The starting design was a 93-residue minibinder with three helices, and the model could not place it on its target with any confidence. That target was a Cd(II)/Pb(II)-responsive transcriptional regulator from Gammaproteobacteria. All structures and binding outcomes described here were computational predictions, and none was measured.

Target sequence: MRIGELARQTGFSQETIRHYERIGLIPAPARGESNYRTYGPEAANRLQFIANCRALDMTLSEIRRLLSLRDDPAARCGAASELVSDHLNHVRARIGELQQLAEQLEVIESQCQADADTTDCGILNELDRMGPVGRDDAESSHVPGSHGPIP

Starting binder sequence: HYSFNDFGDAPYAELRDAADELLEEFYQRVEADPGAAEALKAEYRRKLEEVLARFRARMEAEGKFNEKAEAFISRMRERFEDRMNEFEQKYSQ

Predicted structure:
């Protein structure tokens, strides 16, 4: 199929498909009779695989490694499992950070509920007396290990 | 606000992949010289800003710069910094 048909089948723009060809995520296509790029069904399947990895917020490096394992008939599932497990740990660390933020907001919200007088609002007082929120550009204002470093 | 599944629009896909290529370079250089990690973070922040500036200039020139593009730039900065910090902690105290 030509690049226009591949784009319609996969939902990628033609520019995105050419970008993935340039960076080696998909193999260079064969040339057809009029020197047009010609793609087989494996190109569409590979692009869908890439799209699925992107939906999971995987990096280009992670996608290249998964494609390498997919292309190798001798590859073992253990290598793919390790990569996905490492990515899952990253995602869980981010969830933990968001949960801590939610807990802080719950504490702030409850101060206003306990203090029904709006002239002395607990929320505004707590926000006034909180430390710097910009997180430190060094380790002093943000706790870089607060979500746990990946070993 | 847009999903990070915005791969059907080439400028966004190209930006995300260019940023990921910079991260891969950063990882390789930190592995080769862990003591330079802080200086390398500063270097790769500058490199990311160059990539982001080209994306912004393209979107402005095409009349496509909007809240989606601005939010995407912010997400790319945050993601890049988080990934560098996570990797650096593997090699520092």
């Amino acid at each position: 199929m030509r690049i226009g048909e591949l784009a319609r089948q996969t939902g990628f723009s033609q520019e995105t498909i050419r970008h993935y060809e340039r960076i080696g995520l998909i193999p260079a296509p064969a040339r057809g009779e009029s020197n047009y790029r010609t793609y087989g069904p494996e190109a569409a399947n590979r692009l869908q695989f890439i799209a699925n990895c992107r939906a999971l917020d995987m990096t280009l490096s992670e996608i290249r490694r998964l494609l390498s394992l997919r292309d190798d008939p001798a590859a073992r599932c253990g290598a793919a499992s390790e990569l996905v497990s490492d990515h899952l740990n990253h995602v869980r660390a981010r969830i933990g950070e968001l949960q801590q933020l939610a807990e802080q907001l719950e504490v702030i919200e409850s101060q206003c509920q306990a203090d029904a007088d709006t002239t002395d609002c607990g929320i505004l007082n707590e926000l006034d007396r909180m430390g710097p929120v910009g997180r430190d550009d060094a380790e002093s204002s943000h706790v870089p290990g607060s979500h746990g470093p990946i070993p | 606000h847009y999903s990070f599944n915005d791969f059907g629009d080439a400028p966004y896909a190209e930006l995300r992949d260019a940023a990921d290529e910079l991260l891969e370079e950063f990882y390789q250089r930190v592995e080769a010289d862990p003591g330079a990690a802080e200086a390398l973070k500063a270097e790769y922040r500058r490199k990311l800003e160059e990539v982001l500036a080209r994306f912004r200039a393209r979107m402005e020139a095409e009349g496509k710069f909007n809240e989606k593009a601005e939010a995407f730039i912010s997400r790319m900065r945050e993601r890049f910094e988080d990934r560098m910090n996570e990797f650096e902690q593997k090699y520092s105290q």

Each variant was made from the best design so far, called the parent, and compared with it. All mutations were in the binder.

## Variant 1: D20E

D20E lengthened an acidic side chain in helix 1 by one methylene group. Without a dependable pose for the parent, D20 had no assignable partners. The variant scored below the parent and was dropped. Its own placement was also uncertain, but since the charge was unchanged, side-chain length may have mattered.

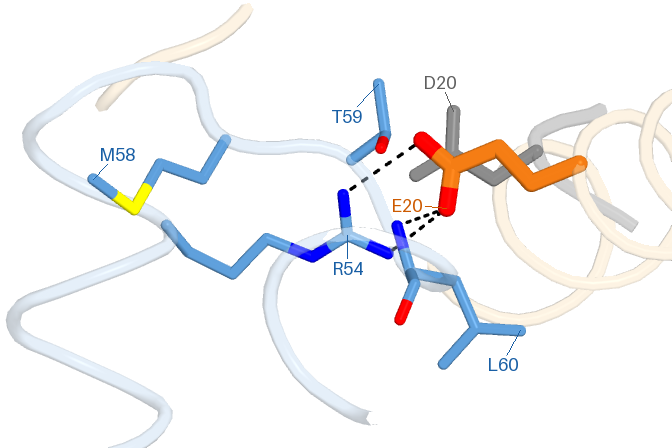
D20E, with the old side chain in gray, the new one in orange, and target residues R54, M58, T59 and L60 in blue. These views use one predicted model apiece and draw its polar contacts as dashes; the text follows the consensus of the predictions, so the two can differ.

## Variant 2: E21D

E21D made the opposite exchange one position along, shortening a glutamate whose contacts were likewise unknown. By the model, this variant was less likely to bind, and the parent stayed. No reliable pose emerged. Aspartate generally supports a helix less well than glutamate, which was one possible cost.

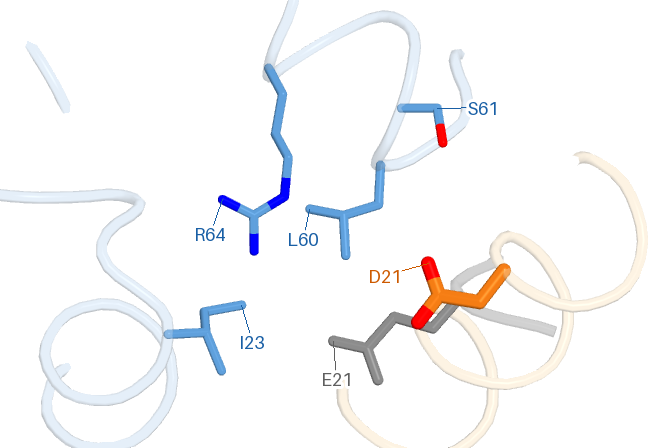
E21D, shown with target residues I23, L60, S61 and R64.

## Variant 3: R58E/R79K

R58E reversed a charge in helix 2, while R79K kept a positive charge in helix 3 but replaced a guanidinium group with an amine. Neither arginine had a defined partner in the parent. The pair scored below the parent and was discarded. The complex remained unresolved, and the loss could not be assigned to either mutation alone.

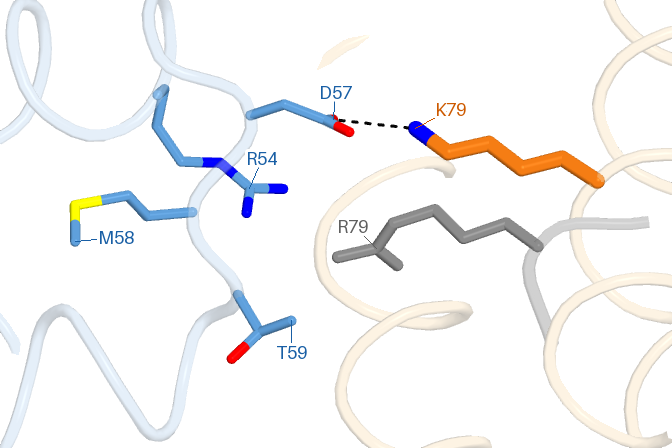
R79K, shown with target residues R54, D57, M58 and T59.

## Variant 4: D20I

D20I put a branched hydrophobic side chain in place of the helix 1 aspartate, whose partners were still undefined. The model rated the result less likely to bind, so D20 was retained. There were no trustworthy contacts to explain this. With both a longer acid and a nonpolar residue falling short, the position may have favored a short polar group.

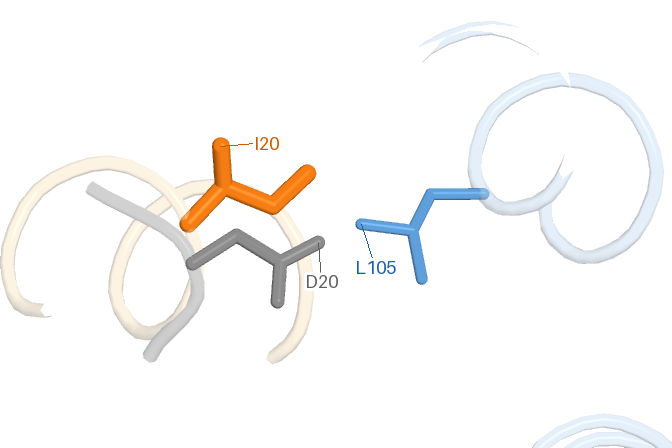
D20I, with the old binder laid onto the new pose and target residue L105 drawn.

## Variant 5: D17E

D17E extended another helix 1 aspartate, about one turn from D20 and equally without established contacts. It scored below the parent and was not kept. The pose stayed uncertain, so a preference for the shorter acid could only be inferred from the ranking.

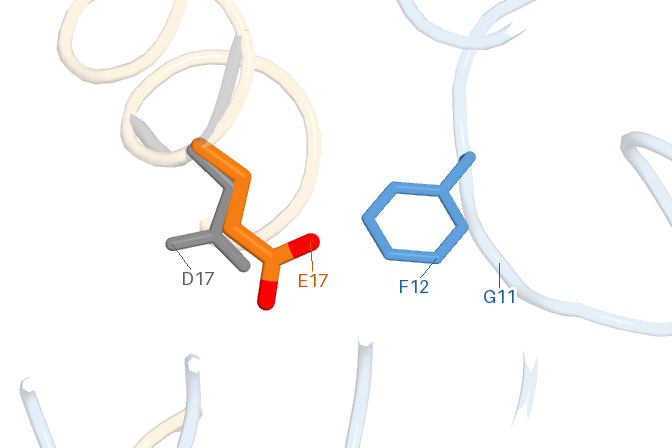
D17E, with the old binder laid onto the new pose and target residues G11 and F12 drawn.

## Variant 6: D20V/R83T

D20V/R83T replaced charged residues in helices 1 and 3 with small, beta-branched ones. What the originals touched was unknown. This variant was less likely to bind, by the model, and the starting design remained the parent. Again the binder found no convincing position. The result agreed with the earlier losses at position 20, although R83T could also have contributed.

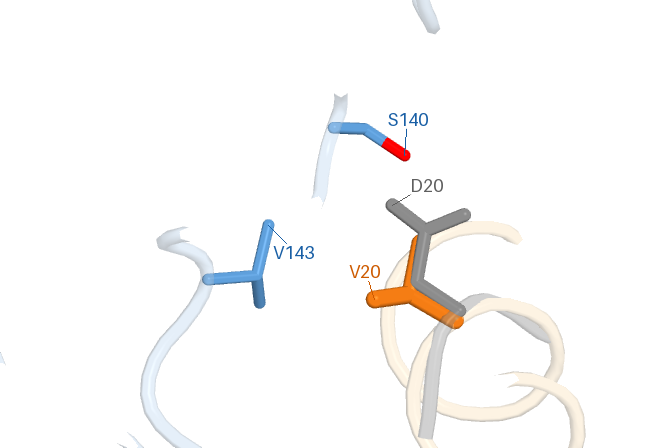
D20V, with the old binder laid onto the new pose and target residues S140 and V143 drawn.

## Variant 7: R83Y

R83Y exchanged a flexible, positive side chain in helix 3, with no assignable contacts, for an aromatic one. The variant scored above the parent and replaced it.

The binder now had a well-defined pose, in which Y83 lay against target T59 and H90 and hydrogen-bonded to H90. Tyrosine offers both a broad ring and a polar tip, and that combination probably helped anchor helix 3. Simply removing the arginine had not been enough in variant 6, though D20V clouded that comparison.

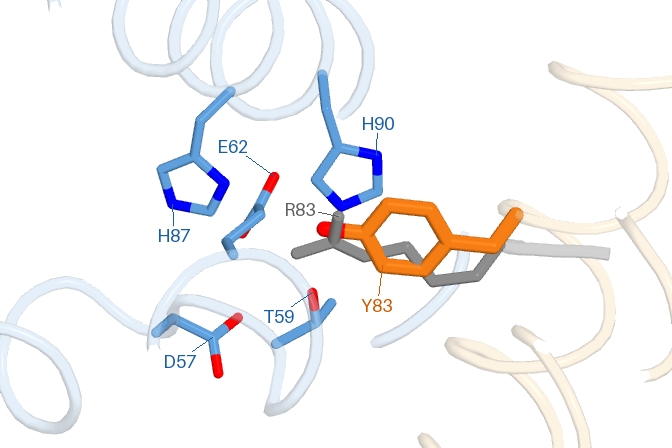
R83Y, shown with target residues D57, T59, E62, H87 and H90.

## Variant 8: F7L/F72D

F7L/F72D removed two phenylalanines. F7, in a loop, had rested against target A51 and R54, whereas F72 in helix 3 had made no consistent contact with the target. The variant scored far below the parent and was dropped.

The defined pose disappeared. Leucine may have fitted the target less well than a flat ring, or a charge at position 72 may have disturbed the binder's own hydrophobic packing. The double mutation could not separate these explanations.

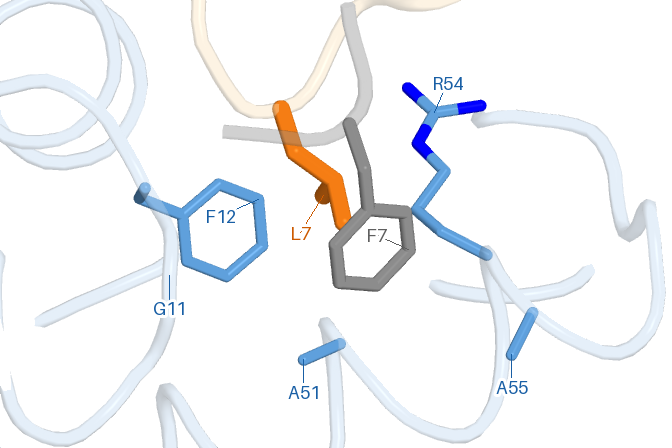
F7L, shown with target residues G11, F12, A51, R54 and A55.

## Variant 9: F7Y

F7Y added a hydroxyl to the ring that touched target A51 and R54. The variant scored about level with the parent, which was retained.

Y7 still lay against target R54 and formed a hydrogen bond to its backbone. However, the A51 contact was gone, and binder R16 no longer packed against R54. The gain and the losses plausibly cancelled.

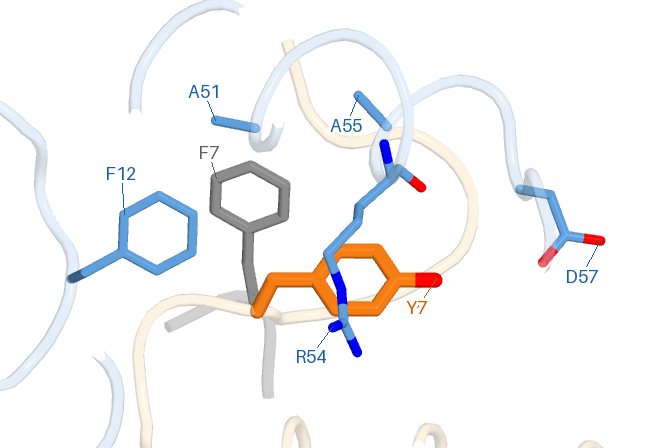
F7Y, shown with target residues F12, A51, R54, A55 and D57.

## Variant 10: E14I/R75P

E14I/R75P changed helices 1 and 3. E14 had touched target H19 and formed a salt bridge with R22, but it also sat near the target's negatively charged E15. R75 had paired with target D57. By the model, binding was about as likely as before, and the parent stayed.

I14 kept the H19 contact, while P75 had no stable partner. Elsewhere, binder G8 gained a backbone-to-backbone hydrogen bond with target S13, binder R16 packed against target D57, and binder F7 lost target A51. Relief of repulsion at position 14 may have offset the lost salt bridges and the strain that proline usually brings to a helix.

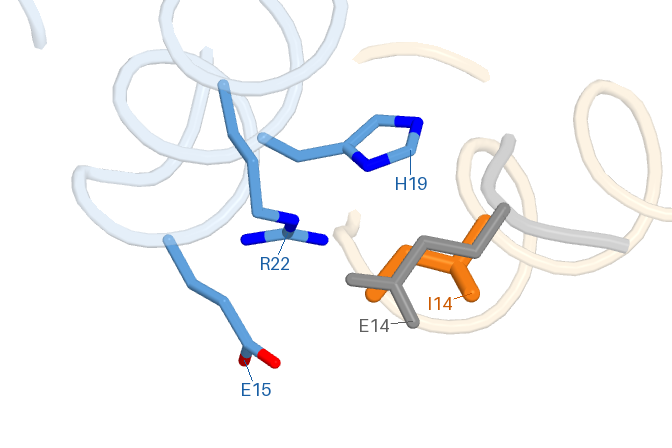
E14I, shown with target residues E15, H19 and R22.

## Variant 11: D17M

D17M replaced a short acid with a longer nonpolar side chain. In the parent, D17 had formed a salt bridge with target R54, hydrogen-bonded to H19, and nestled against H19, I23 and L60. The model judged the variant far less likely to bind, and it was rejected.

The binder could no longer be placed reliably. Although target I23 and L60 are hydrophobic, methionine could not reproduce the carboxylate's polar interactions. Together with D17E, this suggested that both charge and reach mattered at position 17.

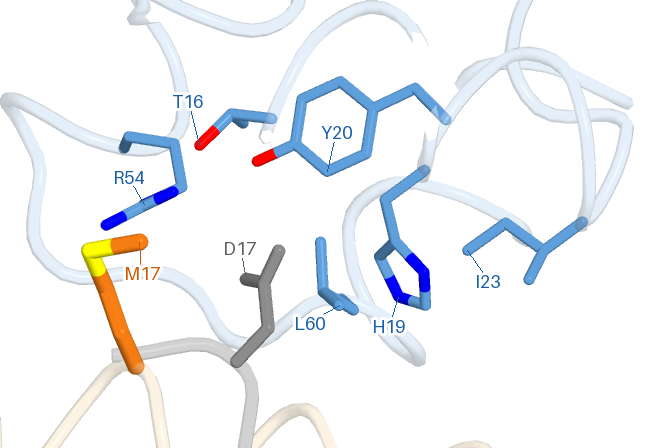
D17M, shown with target residues T16, H19, Y20, I23, R54 and L60.

## Variant 12: E14I/E86Y

E14I/E86Y again removed the glutamate beside target E15, H19 and R22, this time along with a helix 3 glutamate that had touched and hydrogen-bonded to target H90. The variant scored far above the parent, and both mutations were carried forward.

I14 packed against target H19, and Y86 against target H90. Binder Y83 gained a hydrogen bond to the backbone of target D57, while binder R75 lost its salt bridge to that residue. Covering the two histidines with less polar surfaces, and removing a negative charge near E15, probably outweighed the lost polar bonds. The contrast with variant 10 pointed toward E86Y, but R75P could have masked a benefit of E14I there, so neither mutation earned sole credit.

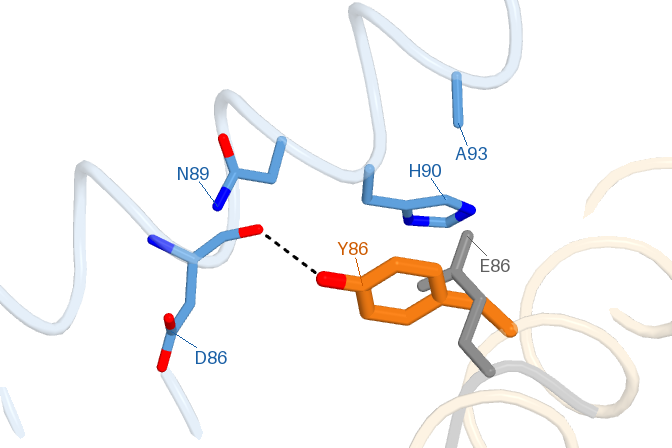
E86Y, shown with target residues D86, N89, H90 and A93.

## Variant 13: A10Y

A10Y placed a large ring early in helix 1, where alanine had touched target E15 and made a hydrogen bond through its backbone to target T16. It scored below the parent, so A10 stayed.

Y10 still contacted E15, but the backbone hydrogen bond was lost. The extra bulk probably held this part of the binder too far from the target.

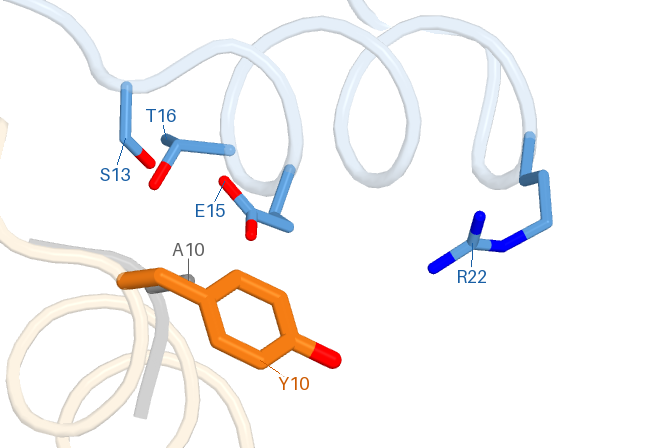
A10Y, shown with target residues S13, E15, T16 and R22.

## Variant 14: R16L

R16L removed a positive charge from helix 1. R16 had formed a salt bridge with target D57 and a hydrogen bond to the backbone of target R54, while lying against R54 with their like charges close together. The variant was more likely to bind, by the model, and became the parent.

L16 preserved the packing against R54 without the repulsion, a likely source of the gain. Nearby hydrogen bonds also shifted: the backbone of binder F7 now bonded to target S13 and T16, replacing bonds from binder G8 and A10. Binder E78 lost a salt bridge with target R94.

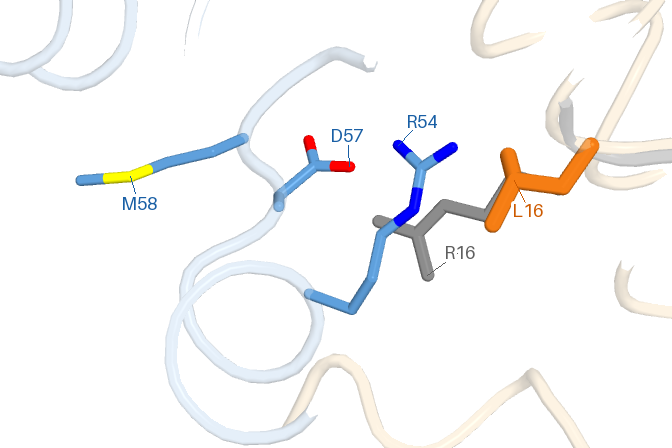
R16L, shown with target residues R54, D57 and M58.

## Variant 15: D82S

D82S neutralized a position in helix 3. D82 had hydrogen-bonded to target H90 and made both packing and a salt bridge with R94, while sitting close to the target's acidic E97. The variant scored about the same as the parent and was not adopted.

S82 kept the H90 hydrogen bond and the R94 packing, while binder D17 lost its contact with target L60. Giving up an attraction and a repulsion together may have left the balance unchanged.

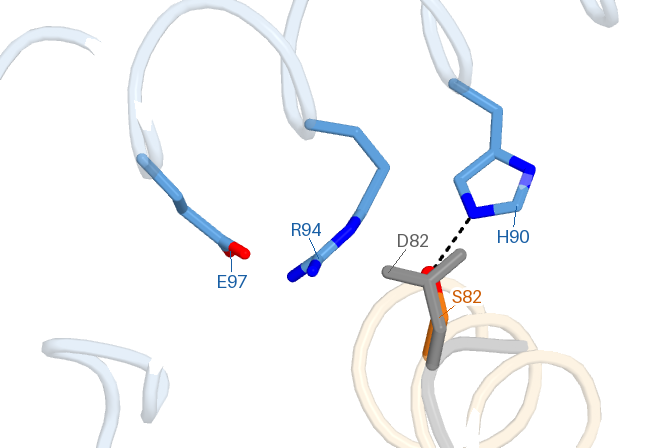
D82S, shown with target residues H90, R94 and E97.

## The final design and the target's preferences

The best design was variant 14, which carried E14I/R16L/R83Y/E86Y. It scored far above the starting design and had a confidently predicted interface.

Final binder sequence: HYSFNDFGDAPYAILLDAADELLEEFYQRVEADPGAAEALKAEYRRKLEEVLARFRARMEAEGKFNEKAEAFISRMRERFEDYMNYFEQKYSQ

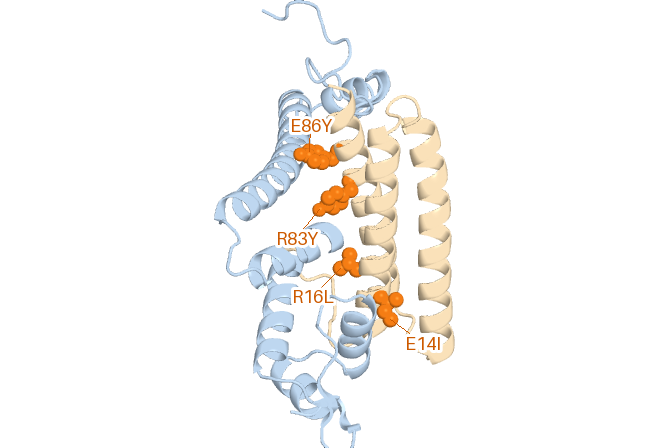
The whole final complex, with the target in pale blue, the binder in pale orange, and side chains that differ from the start as orange spheres.

The predictions favored short acids at binder positions 17 and 20. Both formed salt bridges with target R54, while D17 hydrogen-bonded to target H19 and D20 to the backbone of target L60. Beside them, hydrophobic L16 and I14 covered target R54 and H19, although I14 was never tested alone. An aromatic ring at position 7 and a small residue at position 10 suited the close approach to target residues 12 to 16.

On helix 3, the favored design set Y83 and Y86 against target H90, with Y83 also reaching T59 and Y86 reaching N89. Position 82 accepted aspartate or serine. Binder R58 and R79 added salt bridges to target E15 and D57, respectively.

The predictions argued against longer or nonpolar side chains at positions 17 and 20, bulk at position 10, E21D, and the paired changes R58E/R79K and F7L/F72D. They also suggested that a salt bridge was dispensable when it brought a like charge close to the target, provided the replacement kept the packing.